Minibinder variants against a pirin-like cupin domain protein

The target is a pirin-like C-terminal cupin domain-containing protein from Burkholderia multivorans, possibly a single domain of it: MPIVPLPGGGRIGVIAGACRGRTGPVTCVGAADIWDIALPLRASMPLPADAGDRAAIAVVDGRVRINGKLDVHPMHLVVFARAGHDASIDALAPSTLVFLRVRSARPARNGAWTSGAENLR

The starting design is an 88-residue helical minibinder: MSEEELKNYPKVTPEFIRALRELMVRKMGARKVDKSHLPMIEERIVVVEAQIEAREAEGDPYLEHIVVLPKFILAELERMRDELRRQS

Modelled complex:
């Protein structure tokens, strides 16, 4: 399992899919990602989103703030809207996250993910 | 989305499901919990059950991959609840 260090601290374990040129050992039909994310206190990361992607993040432990607005506690799931902007994730405590993304066949690099009302129910 | 795009979307595979389950079991099993956490765990179960029900009611074909994640969270929460209830 490749480990990708994050510039702001923390790391991404690539279980399935790819991250910054590193490919996970689990294969799937089509483009999907499973990332095992560890963020230390005050670390930040973006989650770039392409239009048409569906993604979710689970906060297993710790606490994060998404897009400077939404605090997400342990055992909570956020499902991102299909149309969106890059999500900004800030660790308010040492956090462990699981990220799952199903990528569109037509990626658009200038899209971003949002945490719309649907995603917060 | 066109029919062509739907045909090209990733399919849920047994390997993908197994990998996600194993990851969630490992991550959730590493959490240290005790009996004082039981009310919070029981509350989380109710919330996660509602999240699953809402996502399944949408009928979005892309949610097949996404819905498995909260189902694995729920399974681990239920395991924690049951274990804590057995402690004397």
């Amino acid at each position: 399992m490749p480990i990708v260090p994050l510039p702001g601290g923390g790391r991404i374990g690539v279980i399935a899919g790819a991250c910054r040129g590193r490919t996970g050992p689990v294969t799937c039909v089509g483009a999907a990602d499973i990332w095992d994310i560890a963020l230390p206190l005050r670390a930040s990361m973006p989650l770039p989103a392409d239009a048409g992607d569906r993604a979710a993040i689970a906060v297993v432990d710790g606490r994060v703030r998404i897009n400077g607005k939404l605090d997400v506690h342990p055992m909570h799931l956020v499902v991102f809207a299909r149309a969106g902007h890059d999500a900004s994730i800030d660790a308010l405590a040492p956090s462990t996250l699981v990220f799952l993304r199903v990528r569109s066949a037509r990626p658009a690099r200038n899209g971003a993910w949002t945490s719309g009302a649907e995603n917060l129910r | 989305m066109s029919e062509e795009e739907l045909k090209n979307y990733p399919k849920v595979t047994p390997e993908f499901i197994r990998a996600l389950r194993e990851l969630m079991v490992r991550k959730m099993g590493a959490r240290k919990v005790d009996k004082s956490h039981l009310p919070m765990i029981e509350e989380r179960i109710v919330v996660v059950e509602a999240q699953i029900e809402a996502r399944e009611a949408e009928g979005d074909p892309y949610l097949e991959h996404i819905v498995v994640l909260p189902k694995f969270i729920l399974a681990e929460l239920e395991r924690m609840r049951d274990e804590l209830r057995r402690q004397s």

The site lies mainly on target strands, where the hydrophobic I34, L77, V79, V98 and L100 join M75, H76 and the charged D36, R54 and D61. The binder covers it chiefly with helices 2, 3 and 4. All structures and changes in binding are computational estimates, and none has been checked by experiment.

The first variant carries L69E in helix 4, where the leucine rests against target A58, L77 and L100. Predicted affinity decreases sharply relative to the start, which remains the running best. The variant cannot be placed reliably on the target, probably because burying a carboxylate among nonpolar side chains is costly.

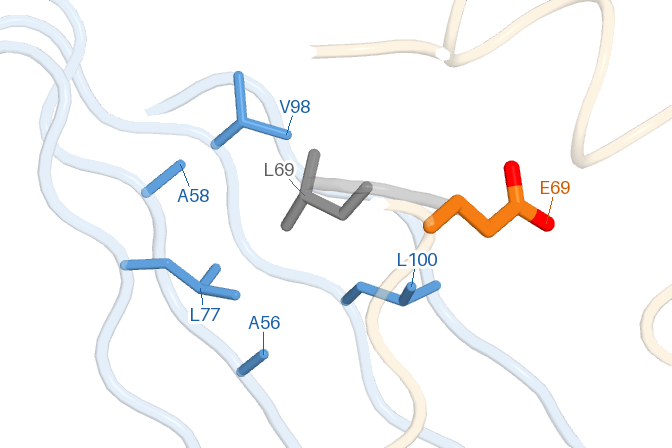
L69E laid onto the earlier pose, with the old side chain gray, the new one orange and target A58, L77 and L100 blue. Throughout, dashed lines are the polar contacts of just the one model drawn; only those that persist from model to model count as bonds in the text.

L69M exchanges the same leucine for a longer, more flexible side chain. Predicted affinity is essentially unchanged, and the edit is not kept. Methionine retains the leucine's partners and also reaches target V98, suggesting that this patch accepts either nonpolar shape.

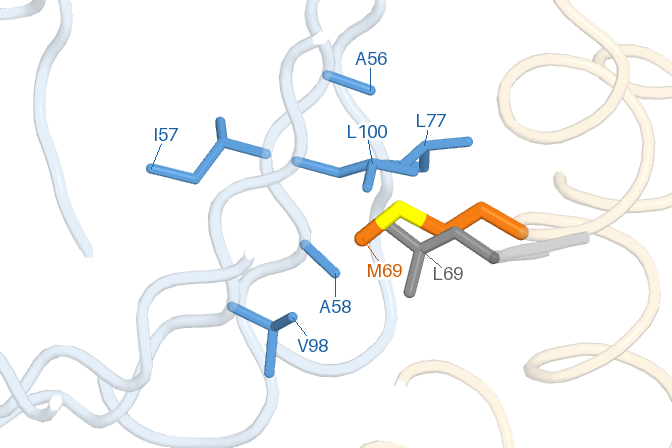
L69M among target A58, L77, V98 and L100.

In helix 1, E5K reverses the charge of a glutamate that forms a salt bridge with target R106. Predicted affinity holds steady, and the start remains the running best. The lysine finds no lasting partner, so the original ion pair appears to contribute little.

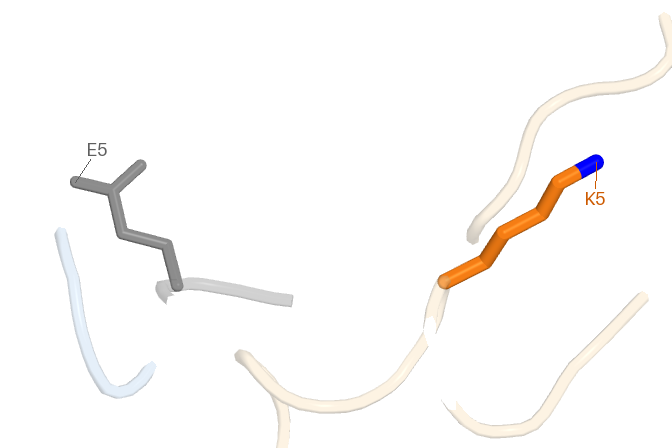
E5K with the old binder laid onto the new pose and no target residue near enough to draw.

R55M replaces a helix 3 arginine that only grazes target V79 and E118. Predicted affinity increases greatly, and this variant becomes the running best. Methionine packs against target V79, while binder E58 gains a salt bridge to target R54, and binder Y62 and I66 meet target S104 and R101, respectively. An uncharged side chain probably suits the valine better and may help nearby binder residues settle.

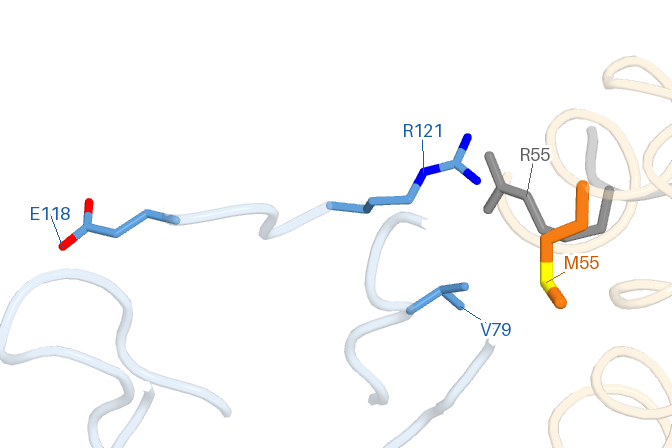
R55M beside target V79, E118 and R121.

With M55 carried forward, L69S puts a small polar residue in place of the leucine contacting target A58, L77 and L100. A large decrease in predicted affinity follows, so leucine stays. Serine scarcely reaches target L77 and L100, and binder F16 also loses its contact with L100. The likely cost is a poorly filled hydrophobic patch.

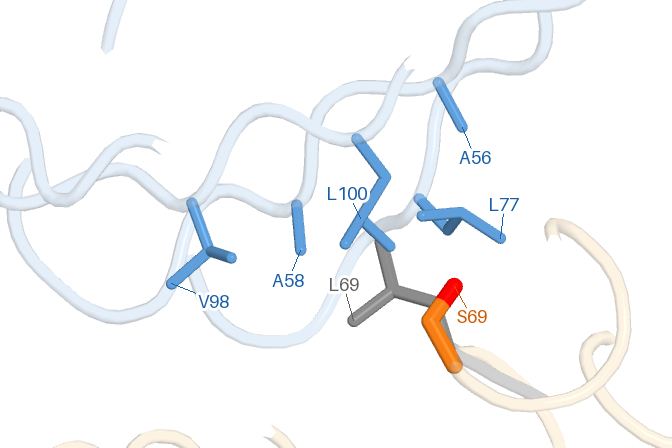
L69S with target A58, L77, V98 and L100.

F16M alters helix 2, where the aromatic ring lies against target A16, C28, A32, D33, I34 and L100. Predicted affinity stays about level, and phenylalanine is retained. Methionine gives up target D33 and L100 but adds V26, while binder T13 loses its contacts with target T27 and C28. A flexible hydrophobic chain seems able to stand in for the ring.

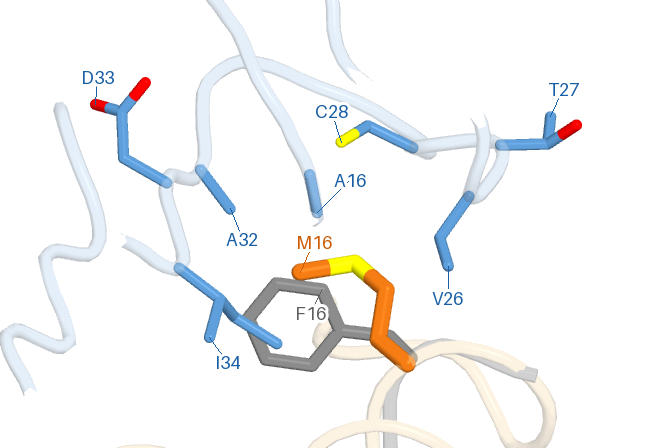
F16M near target A16, V26, C28, A32 and I34.

L69D introduces a short acidic side chain where leucine meets target A58, L77 and L100. Predicted affinity decreases steeply, and the edit is dropped. As with glutamate, no dependable bound arrangement emerges. Taken together, the substitutions here suggest that position 69 needs nonpolar bulk.

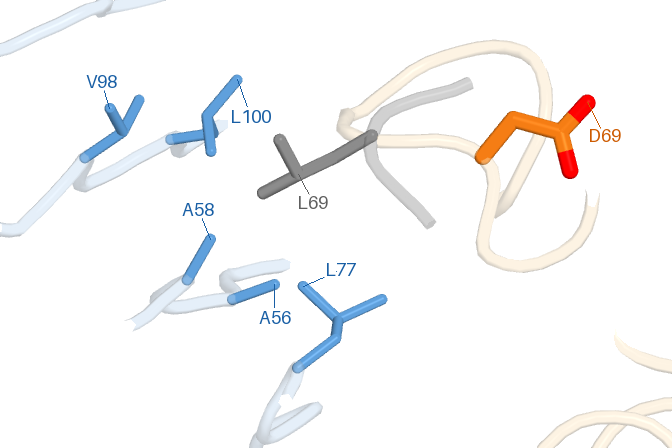
L69D alongside target A58, L77, V98 and L100.

R31F changes a loop arginine that forms a salt bridge with target D61, hydrogen bonds to the backbone of target V60 and leans on V60 and M75. There is no appreciable change in predicted affinity, and arginine stays. The ring lies against target V60, D61 and M75, so its packing may offset the lost polar interactions.

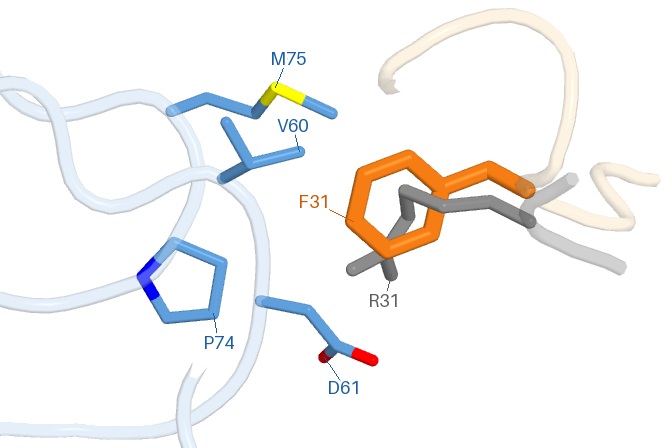
R31F next to target V60, D61, P74 and M75.

In helix 4, I73L moves the branch point of a side chain that lightly touches target A58 and M75. Predicted affinity increases, and L73 joins M55 in the running best. Leucine itself only brushes target M75 and H76, but new packing appears between binder K11 and target V29, binder M28 and target V60, and binder R31 and target D61. Its own contacts do not explain the gain; a subtle reseating of the binder is possible.

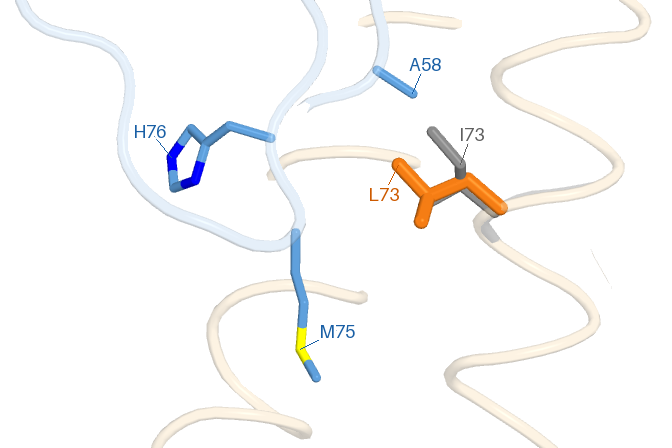
I73L with target A58, M75 and H76.

L20H places a polar ring in helix 2, where leucine sits against target I34. The result is a large decrease in predicted affinity, and the edit is discarded. Histidine touches target I34 and L100, but binder R44 loses a hydrogen bond to the backbone of target P74, and binder H65 leaves target V102. Imidazole probably fits poorly among aliphatic side chains that cannot hydrogen bond to it.

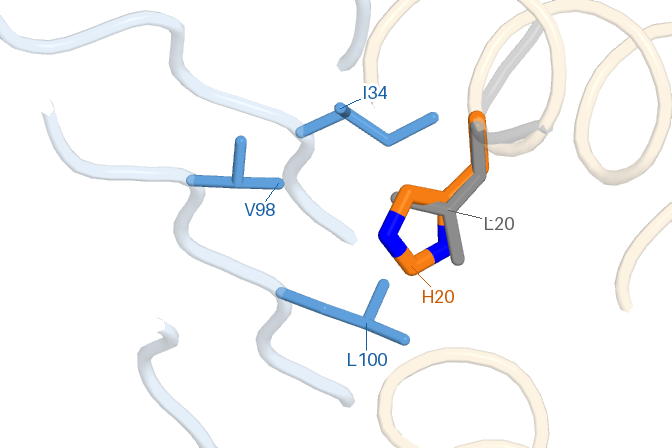
L20H beside target I34, V98 and L100.

L73S shortens the recently adopted leucine, which skims target M75 and H76. Predicted affinity decreases, so leucine is kept. Serine makes only marginal contact with target L77, and binder Q51 stops packing against that residue. Hydrophobic bulk at position 73 may support the surrounding interface despite making little direct contact.

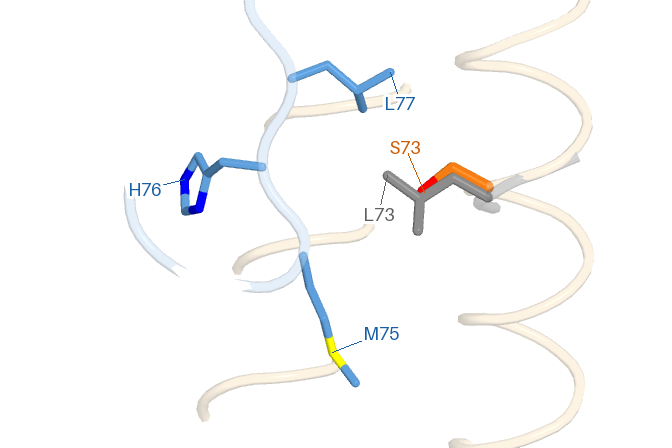
L73S near target M75, H76 and L77.

P70A replaces a proline within helix 4 that rests on target L77. Predicted affinity increases, and the running best now carries M55, L73 and A70. Alanine has little contact with target L77, but binder I66 gains packing against target A56 and V79, and binder E5 hydrogen bonds to target S104. Binder K11 and E15 meanwhile lose their contacts with target V29 and V26, respectively. Alanine restores the backbone NH that proline lacks, which may regularize the helix and seat I66 better.

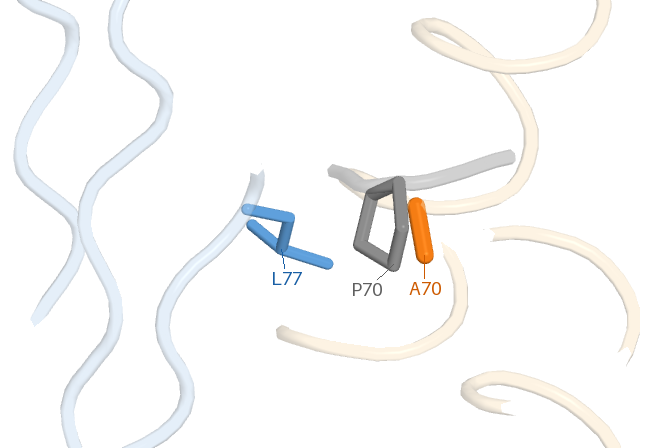
P70A next to target L77.

R44L removes a helix 3 arginine that lies along target M75 and H76 and hydrogen bonds to the histidine. Predicted affinity is about the same, and the running best stands. Leucine packs against both residues without the hydrogen bond. Elsewhere, binder F16 gains target A32, while the losses include the salt bridge from binder R26 to target D36. The charge at position 44 appears dispensable.

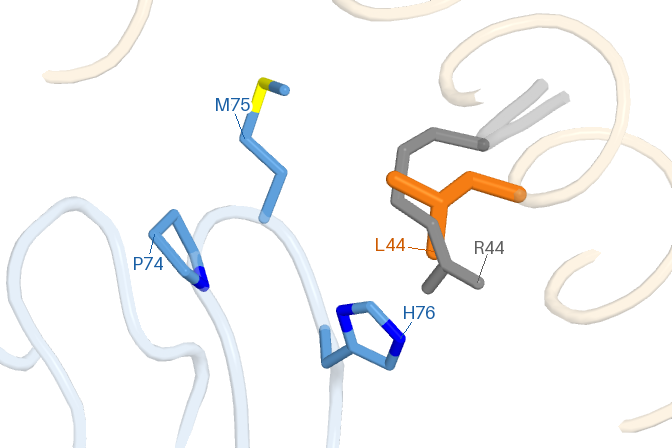
R44L with target P74, M75 and H76.

R44Q substitutes a neutral amide for that same arginine beside target M75 and H76. Predicted affinity again shows little movement, and arginine remains. Glutamine touches target H76 and hydrogen bonds both to it and to the backbone of M75. This part of the site seems to accept polar and nonpolar partners alike.

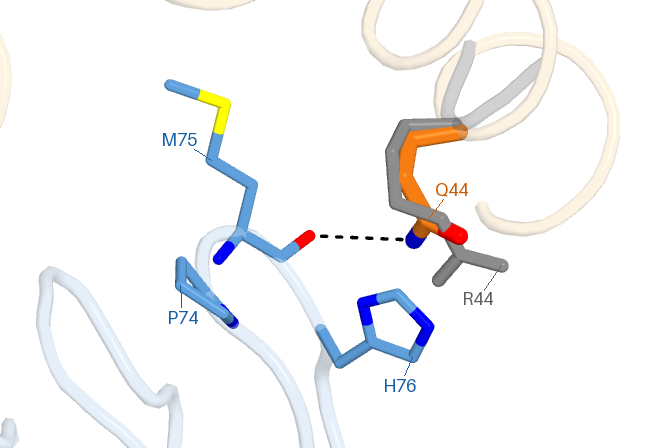
R44Q alongside target P74, M75 and H76.

Q51A trims a helix 3 glutamine that packs against target L77 and hydrogen bonds to its backbone. The edit leaves predicted affinity roughly unchanged and is not carried forward. Alanine contacts target R121, and binder R44 gains hydrogen bonds to the backbones of target M75 and R121. These may compensate for the contacts that binder M55, E58 and I66 lose with target V79, R54 and L100, respectively.

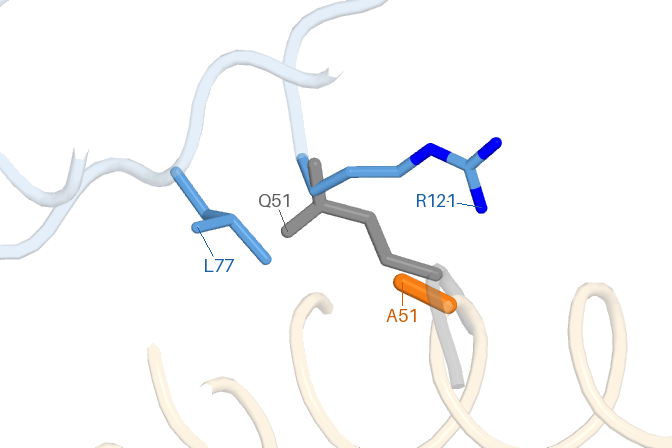
Q51A near target L77 and R121.

L77R changes the binder's own L77, a helix 4 residue lying against target M75. Predicted affinity decreases, and leucine is retained. Arginine still packs against M75 and hydrogen bonds to its backbone. Some contacts form elsewhere, but binder K27, R31 and Q51 lose packing against target D36, D61 and L77, respectively. Placing a charge beside the methionine probably costs more than the hydrogen bond returns.

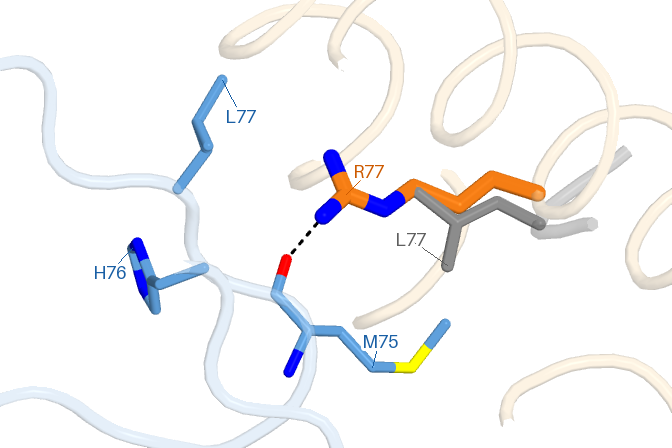
Binder edit L77R with target M75, H76 and L77.

The best design overall combines R55M, I73L and P70A, with a confidently modeled interface and a predicted affinity far above that of the start: MSEEELKNYPKVTPEFIRALRELMVRKMGARKVDKSHLPMIEERIVVVEAQIEAMEAEGDPYLEHIVVLAKFLLAELERMRDELRRQS

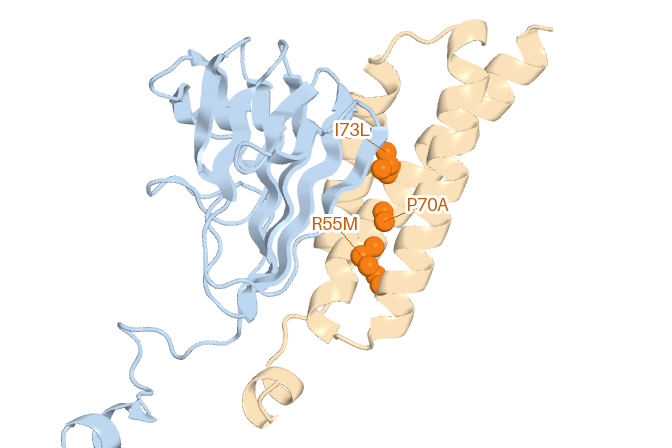
The final complex, with the target pale blue, the binder pale orange and the side chains changed by R55M, P70A and I73L as orange spheres.

The predictions favor a binder that covers the target's hydrophobic strands with nonpolar side chains. Binder position 69 calls for leucine or methionine against target L77 and L100, position 20 favors leucine over histidine against target I34, and position 77 favors leucine over arginine against target M75. Methionine is preferred to arginine at position 55, beside target V79, while position 16 accepts phenylalanine or methionine. Within helix 4, alanine at 70 and leucine at 73 are favored, apparently for how they position other residues.

Binder R26 and K27 pair with target D36, and binder E58 and D60 with target R54, although no variant edits them. The polar contacts at binder positions 5, 31, 44 and 51 can each be replaced with little predicted effect. What the predictions disfavor is an acidic residue at 69, a small polar one at 69 or 73, histidine at 20, arginine at 77 and proline at 70.